# Fitting a helical minibinder to adenylate kinase

A tryptophan stands out on this face of bacterial adenylate kinase, its broad indole ring set among hydrophobic side chains, arginines and polar loops. The binder facing it is a 68-residue minibinder with two helices joined by a loop. All structures here are modeled, so every effect on binding is a prediction rather than a measurement.

Target sequence: MPPPRRILIIGSTGSGKTTAAQTVAARCGLPRGERDGLHWEANWQAAPDDLFRARVERLVAGPAWVIDGNYSKVRDLTWGRAELIVWLDFALPIIFWRLFWRSIRRARTREVLWNDNYERFSHQFFSRDSLFLWALKTHARHRATYTALFRSAEYAHATKLRLPTPAAANAWLAQLPAALEQPLAV

Starting binder: SKKVEEAKKAYEEAKKKFEEFMEKHGSNPNGEWDYSFLDGDDFEIQDEFLELYMDYFVKYILYKLASQ

The two are predicted to dock like this:
Amino acid sequence: MPPPRRILIIGSTGSGKTTAAQTVAARCGLPRGERDGLHWEANWQAAPDDLFRARVERLVAGPAWVIDGNYSKVRDLTWGRAELIVWLDFALPIIFWRLFWRSIRRARTREVLWNDNYERFSHQFFSRDSLFLWALKTHARHRATYTALFRSAEYAHATKLRLPTPAAANAWLAQLPAALEQPLAV
Amino acid sequence: SKKVEEAKKAYEEAKKKFEEFMEKHGSNPNGEWDYSFLDGDDFEIQDEFLELYMDYFVKYILYKLASQ
């Protein structure tokens, strides 16, 4: 069997799936499927769905690609054509940690963290316990759904790889392209 | 100061992105956001919400700390 050439990277925000997709494409000499032109921001539920779906269909029709993301509206197109689906399945505290520091880096105000009053201002956001509980339940629901999809007969044509930690993901990425030439039992 | 203005700009940009996202997915004629999309099946929209909310929260905190 030749190594997979159509590769989908899934995972929550903060998992690094975009960076992983870039790394796979670069190390394996595969075209990177960019997400930016796939979003039609004006109306997700009416006119943009047809255009979004048509753009995804054209992208995945090619013989080789690396795409990150799992939009449910086009799952049949992406999962249906993927030869390998890589799931960056990190624990929620790791996701929160990575999102927090990404925002700090983007703000370029790291010295402010040494201010003794940061606890005083955080209350406005974390006093909304329902949003924190939502994040816990949503992370669990996403994991349950991806687990079921990974075991689904509908997508059995695709090789599945679950990477449960950043260390496991980094180790796999470091072994590319050779890792694509060998079956992985995860 | 320059540090406060940078933090304020970052906060206002993050707030604007969050509000634009909520106008698309959670607008409500009653003036309160409708969060029902958070319980649906569109995982990428739910992930975008988490990212934008965290960014808005972090930058709000940084702006308030810088303003002390």

At the start, the binder's loop touches that tryptophan, target W134, while helix 2 supplies most of the interface. Each round mutates the running best, and mutations carry forward only where stated.

## Round 1: K64M

K64M, near the end of helix 2, ranks lower than the starting design. The lysine lies against target F121, whereas methionine only grazes target Y118, and nearby binder residues lose touch with target S122. The extra hydrophobicity apparently finds no useful surface.

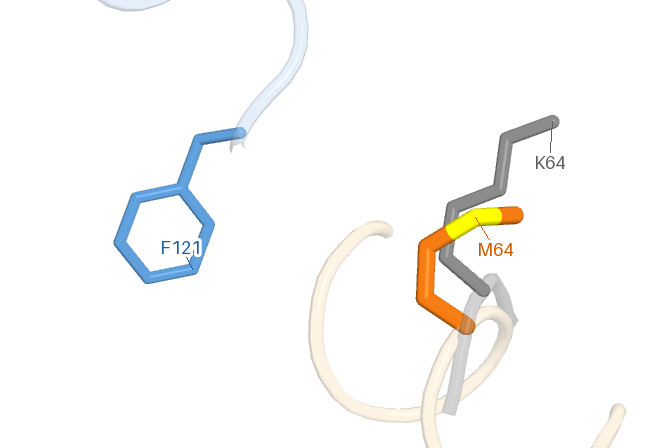
K64M beside target F121, with the old side chain gray, the new one orange and target residues blue. Each close-up shows one of several predicted models, with close polar atoms joined by dashes; the discussion ignores those that don't recur across predictions.

## Round 2: E44L and Y56M

Together, E44L and Y56M in helix 2 are predicted to be harmful. Leucine keeps contact with target Y71 but cannot reproduce glutamate's hydrogen bond to the target N70 backbone. Methionine meets target F125 as the tyrosine does. The missing bond is a plausible cause, though neither mutation is tested alone.

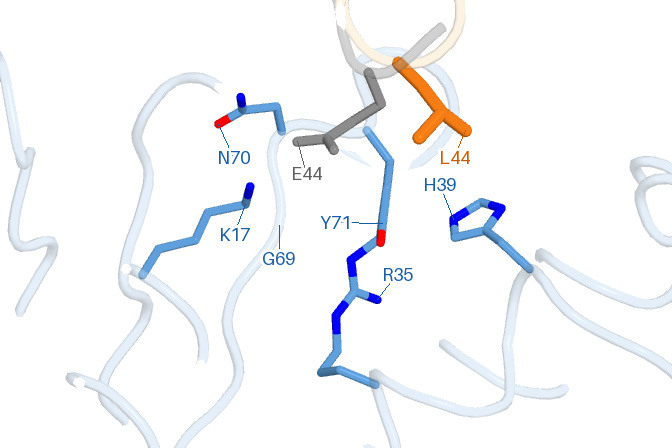
E44L with target G69, N70 and Y71.

## Round 3: Y53K and I61A

The helix 2 pair Y53K and I61A comes out far ahead in the prediction and becomes the running best. Lysine gives up tyrosine's hydrogen bond to the target F125 backbone for a salt bridge with target D129, still touching target L131. Alanine retains target F121 but exchanges target Y118 and S122 for Q124 and F125.

Binder M54 also gains target F100 and F125. Less bulk may let the helix settle better, but that effect cannot be separated from the new charge pair.

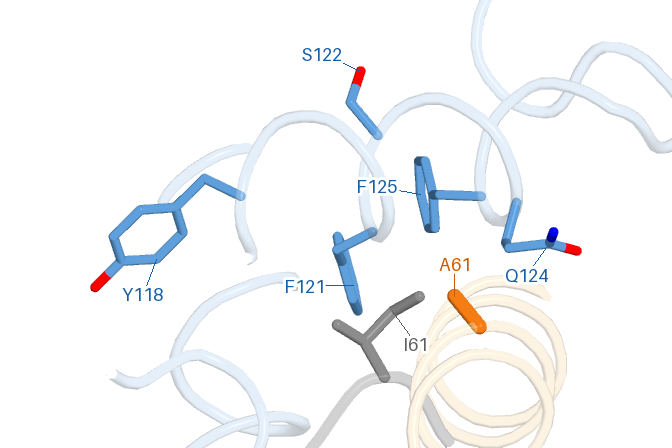
I61A among target Y118, F121, S122, Q124 and F125.

## Round 4: A7H and E44Y

With A7H in helix 1 and E44Y in helix 2, the design ranks far lower. Histidine preserves alanine's contact with target T109. Tyrosine rests on target Y71 but, like leucine earlier, forfeits the bond to the target N70 backbone. The repetition suggests that this bond matters, although histidine may share the blame.

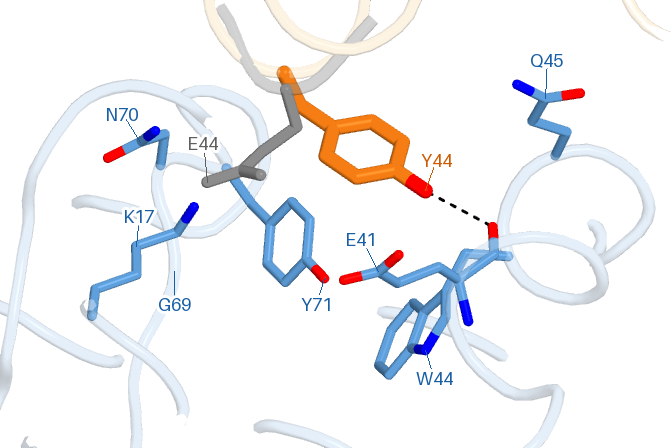
E44Y near target G69, N70 and Y71.

## Round 5: Y35S

The loop mutation Y35S is predicted to be harmless, and the running best stands. Serine loses tyrosine's contact with target W134, while binder Q46 picks up that ring. The loop contact seems dispensable or readily compensated.

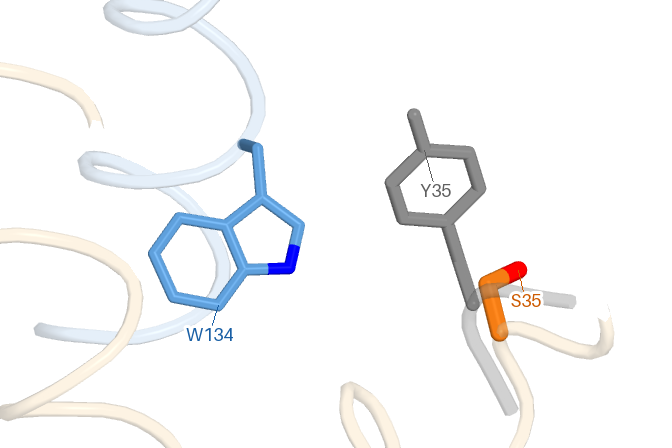
Y35S beside target W134.

## Round 6: K24R and L62G

K24R in helix 1 and L62G in helix 2 are predicted to destabilize the complex. The first removes only a glancing contact with target Q45. The second strips a leucine from target I104, L113 and F121, leaving glycine to brush target V112 and L113. Lost hydrophobic burial and glycine's poor helix propensity are the likelier explanations.

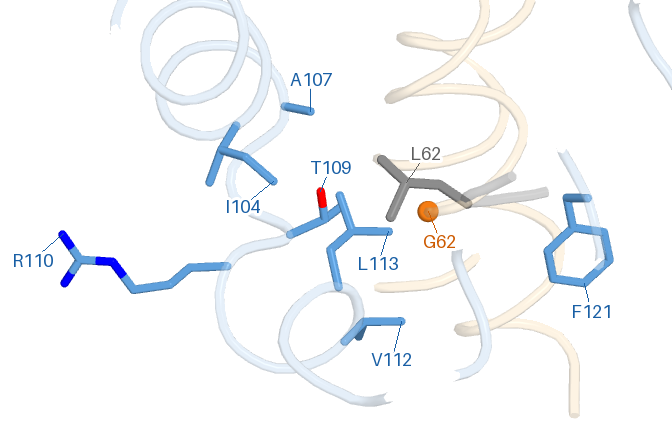
L62G facing target I104, V112, L113 and F121.

## Round 7: M54W and K64T

Combining M54W and K64T in helix 2 leaves the design behind in the prediction. Tryptophan keeps methionine's target partners F96, L99, F100 and F125, trading L131 for F132, and threonine still meets target Q124. Binder D47 loses its hydrogen bond to the target T13 backbone. The rigid ring may displace the helix, or threonine may weaken it.

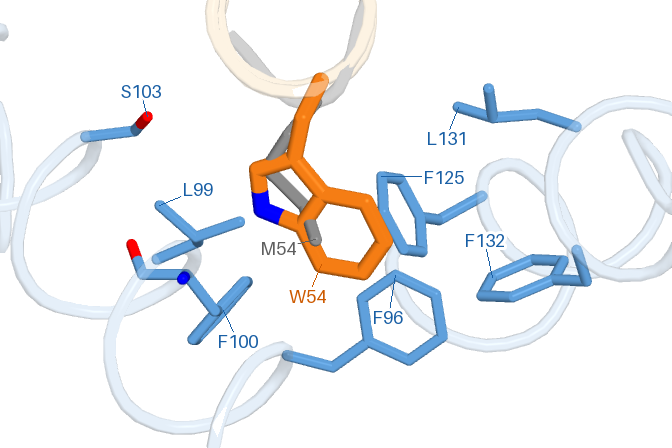
M54W among target F96, L99, F100, F125, L131 and F132.

## Round 8: F57Y

F57Y, in helix 2, ranks level with the running best and is not kept. The ring stays against target F125, R128 and L131, and its hydroxyl bonds to target D129. That bond may merely repay the cost of removing water from the two groups.

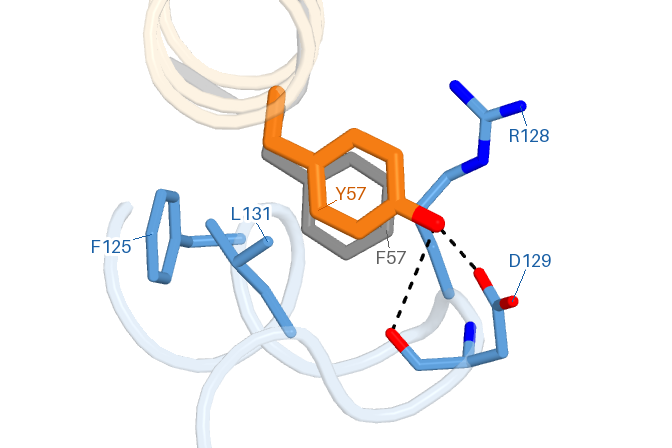
F57Y with target F125, R128, D129 and L131.

## Round 9: Q46N and F57N

Q46N and F57N, both in helix 2, are jointly predicted to be helpful and carry forward. Binder N46 keeps the hydrogen bond to target H142, drops the one to target R141, and nestles against target W134 and T138. Binder N57 leaves target L131 but stays on target F125 and hydrogen-bonds to target R128 and D129. Short amides appear to suit these partly polar surfaces, though the credit belongs to the pair.

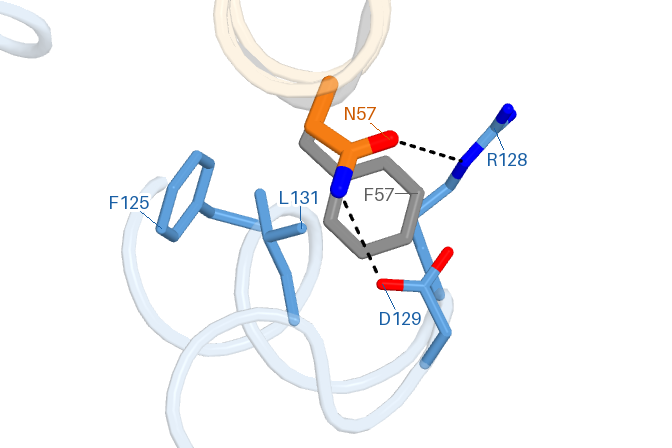
F57N with target F125, R128, D129 and L131.

## Round 10: A61E

A61E in helix 2 is predicted to be neutral, so alanine stays. Glutamate retains target F121, Q124 and F125 and adds a salt bridge to target R128. However, binder Y56 loses its hydrogen bond to that arginine, and binder K53 its bridge to target D129. The gain and losses may cancel.

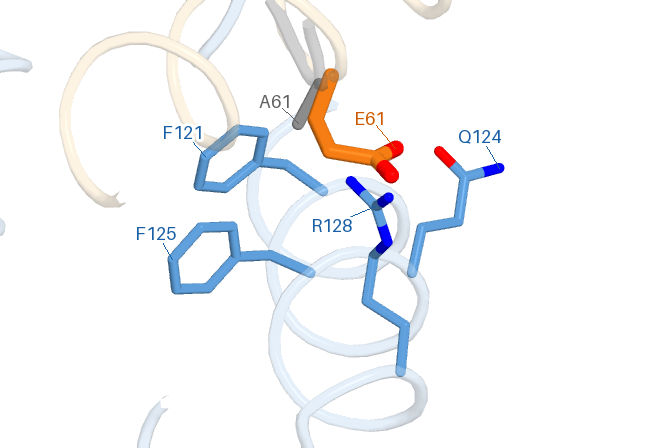
A61E among target F121, Q124, F125 and R128.

## Round 11: E19D

The helix 1 mutation E19D ranks about the same and is set aside. Neither acid makes sustained contact with the target, consistent with a position outside the interface.

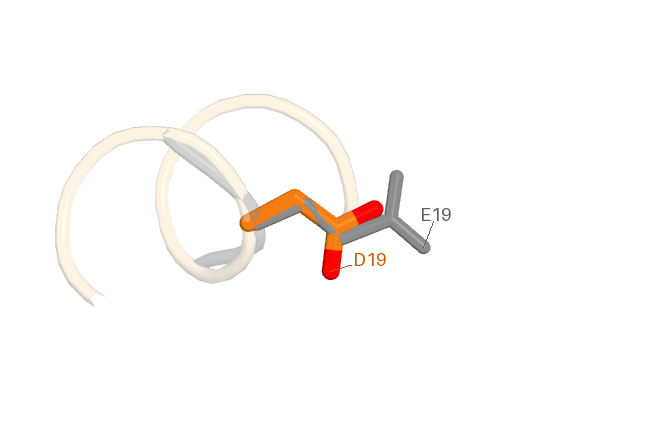
E19D, with no target residue near enough to draw.

## Round 12: E44R and L50W

E44R and L50W, in helix 2, come out behind in the prediction. Arginine reaches target E41 and Q45 but sacrifices the bond to the target N70 backbone. Tryptophan exchanges target T13 and L99 for F96 and A135, while binder N46 and F49 lose target W134. Either the missing bond or crowding around the target's indole could be responsible.

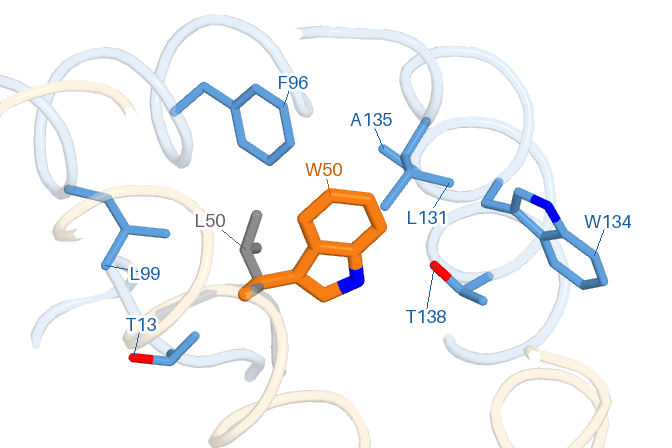
L50W among target F96, L131, W134 and A135.

## Round 13: I45A and L50F

The helix 2 mutations I45A and L50F are predicted to be harmless, leaving the running best unchanged. Binder position 45 has no lasting target partner in either form. Phenylalanine gains target L92, F96 and A135 but leaves W134. The site evidently accommodates a phenyl ring, with no net benefit in this pairing.

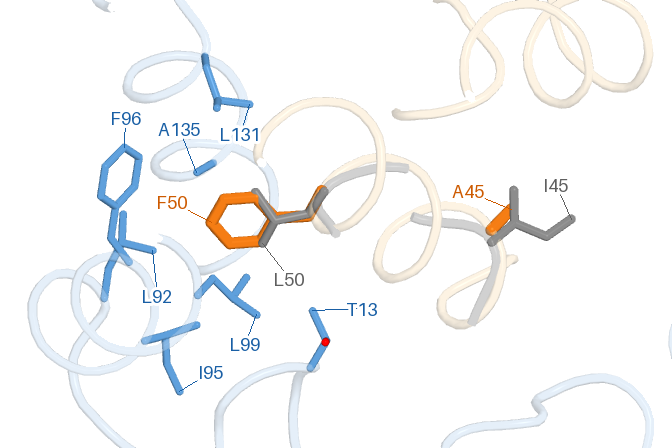
L50F and I45A with target T13, L92, F96, L99, L131 and A135.

## Round 14: A61F and L65P

A61F with L65P, toward the end of helix 2, ranks lower. Phenylalanine meets the same target residues as alanine. Proline abandons leucine's hold on target V112, R120 and F121, scarcely reaching N117. Because proline also lacks the backbone hydrogen-bond donor a helix needs, fraying is plausible, though the added ring may contribute.

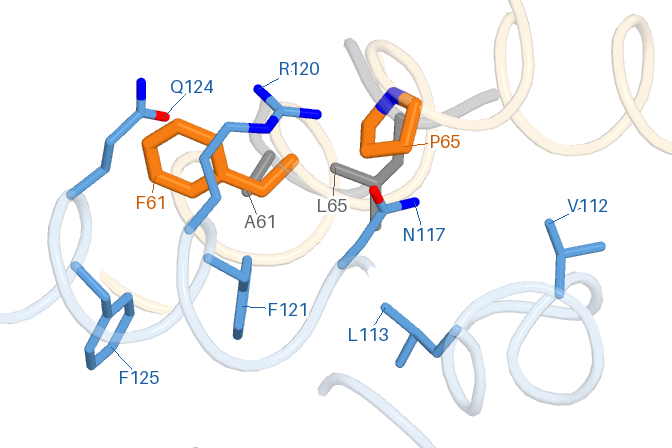
A61F and L65P with target V112, N117, R120, F121, Q124 and F125.

## Round 15: A10D

A10D, in helix 1, is predicted to stabilize the complex and joins the running best. Alanine has no regular target contact, whereas aspartate lies against target R108, pairing with its charge and hydrogen-bonding to its backbone. Binder E6 and E13 also engage that arginine. This lone mutation appears to complete an acidic patch opposite a basic target loop.

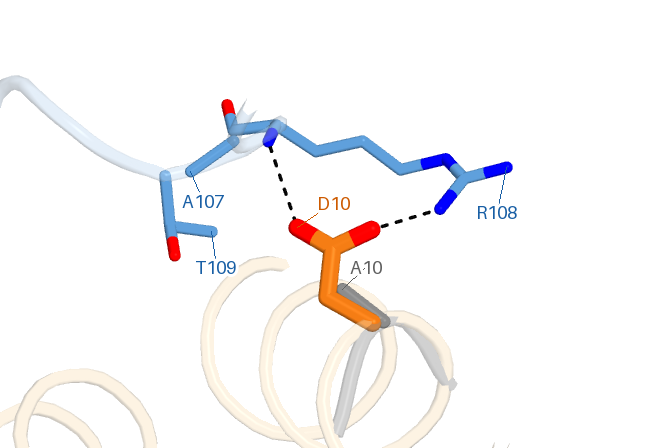
A10D beside target A107, R108 and T109.

## Round 16: A7L and V58W

A7L in helix 1 and V58W in helix 2 fall far behind in the prediction. Leucine maintains contact with target T109. Valine sits among target F100, S103, I104 and F125; tryptophan trades I104 for F121, and binder M54 loses target F100. The indole is probably too large for this niche, although its effect is not isolated.

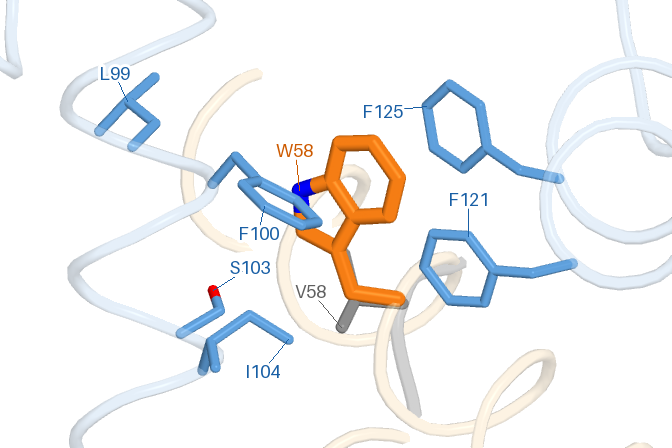
V58W among target F100, S103, I104, F121 and F125.

## Round 17: D42T and V58D

With D42T in the loop and V58D in helix 2, the design ranks far lower. The variant cannot be placed reliably on the target, so its contacts are unknown. Beforehand, binder D42 only skims target S72, while binder V58 occupies a largely hydrophobic niche. The cost of burying a charge there is the likelier cause.

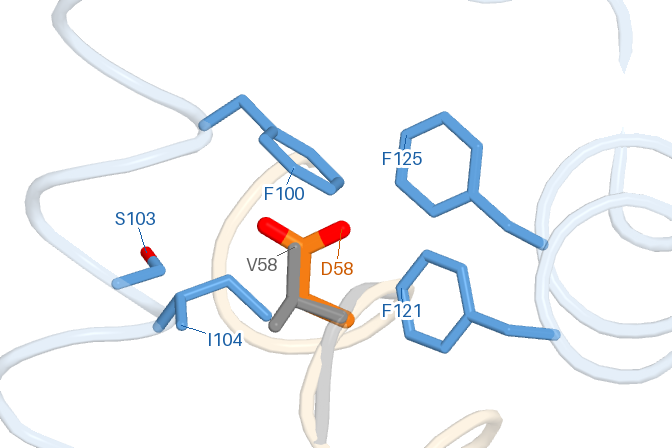
V58D, laid onto the earlier design's pose, with target F100, S103, I104, F121 and F125.

## Round 18: L38D and E51Y

L38D in the loop and E51Y in helix 2 are predicted to be harmful. Aspartate loses both leucine's contact with target W134 and the backbone hydrogen bond to target R141. Tyrosine leans on target R102 but replaces neither glutamate's salt bridge there nor its hydrogen bond to target T13. Either set of losses could explain the result.

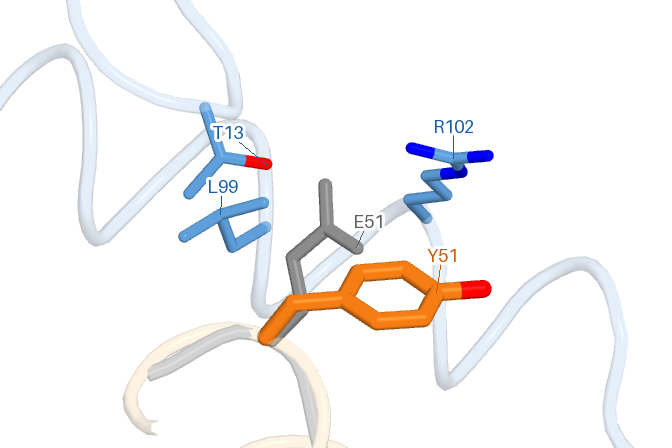
E51Y with target T13, L99 and R102.

## What the target asks of a binder

The overall best is the round 15 design, carrying A10D, Q46N, Y53K, F57N and I61A. It ranks far higher than the start, and its interface is predicted with confidence.

Final binder: SKKVEEAKKDYEEAKKKFEEFMEKHGSNPNGEWDYSFLDGDDFEINDEFLELKMDYNVKYALYKLASQ

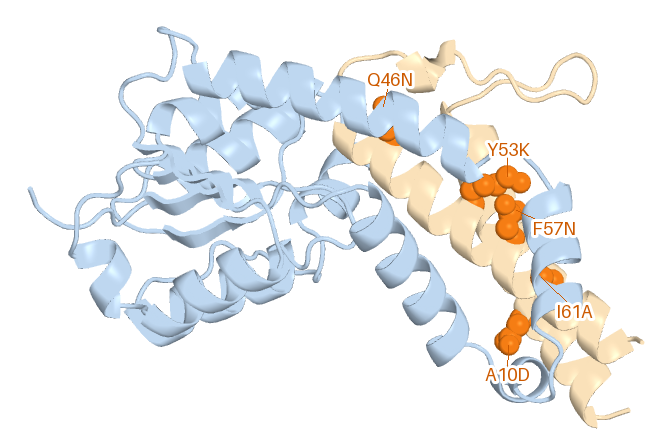
The final complex, with the target pale blue, the binder pale orange and side chains that differ from the start as orange spheres.

The predictions favor a helix with a stripe of moderately sized hydrophobic side chains. Binder L50, M54, V58, L62 and L65, with the small A61, cover the surface around target L99, F100, I104, F121 and F125. Binder L38, N46 and F49 join L50 around target W134. Phenylalanine is tolerated at binder position 50, as is glutamate at 61.

Around that stripe, the predictions favor matched polar groups: binder D10 against target R108, E44 against the target N70 backbone, E51 against target R102, and K53 against target D129. Short amides at binder positions 46 and 57 suit target H142 and D129, respectively. Of these, only D10 is isolated by a single mutation.

The predictions disfavor designs with tryptophan at binder positions 50, 54 or 58, aspartate at 38 or 58, glycine at 62, proline at 65, or loss of the glutamates at 44 and 51, all judged from paired mutations. Methionine at 64 is disfavored on its own. An added hydrogen bond or salt bridge does not guarantee a predicted gain, particularly when neighboring residues give up their own.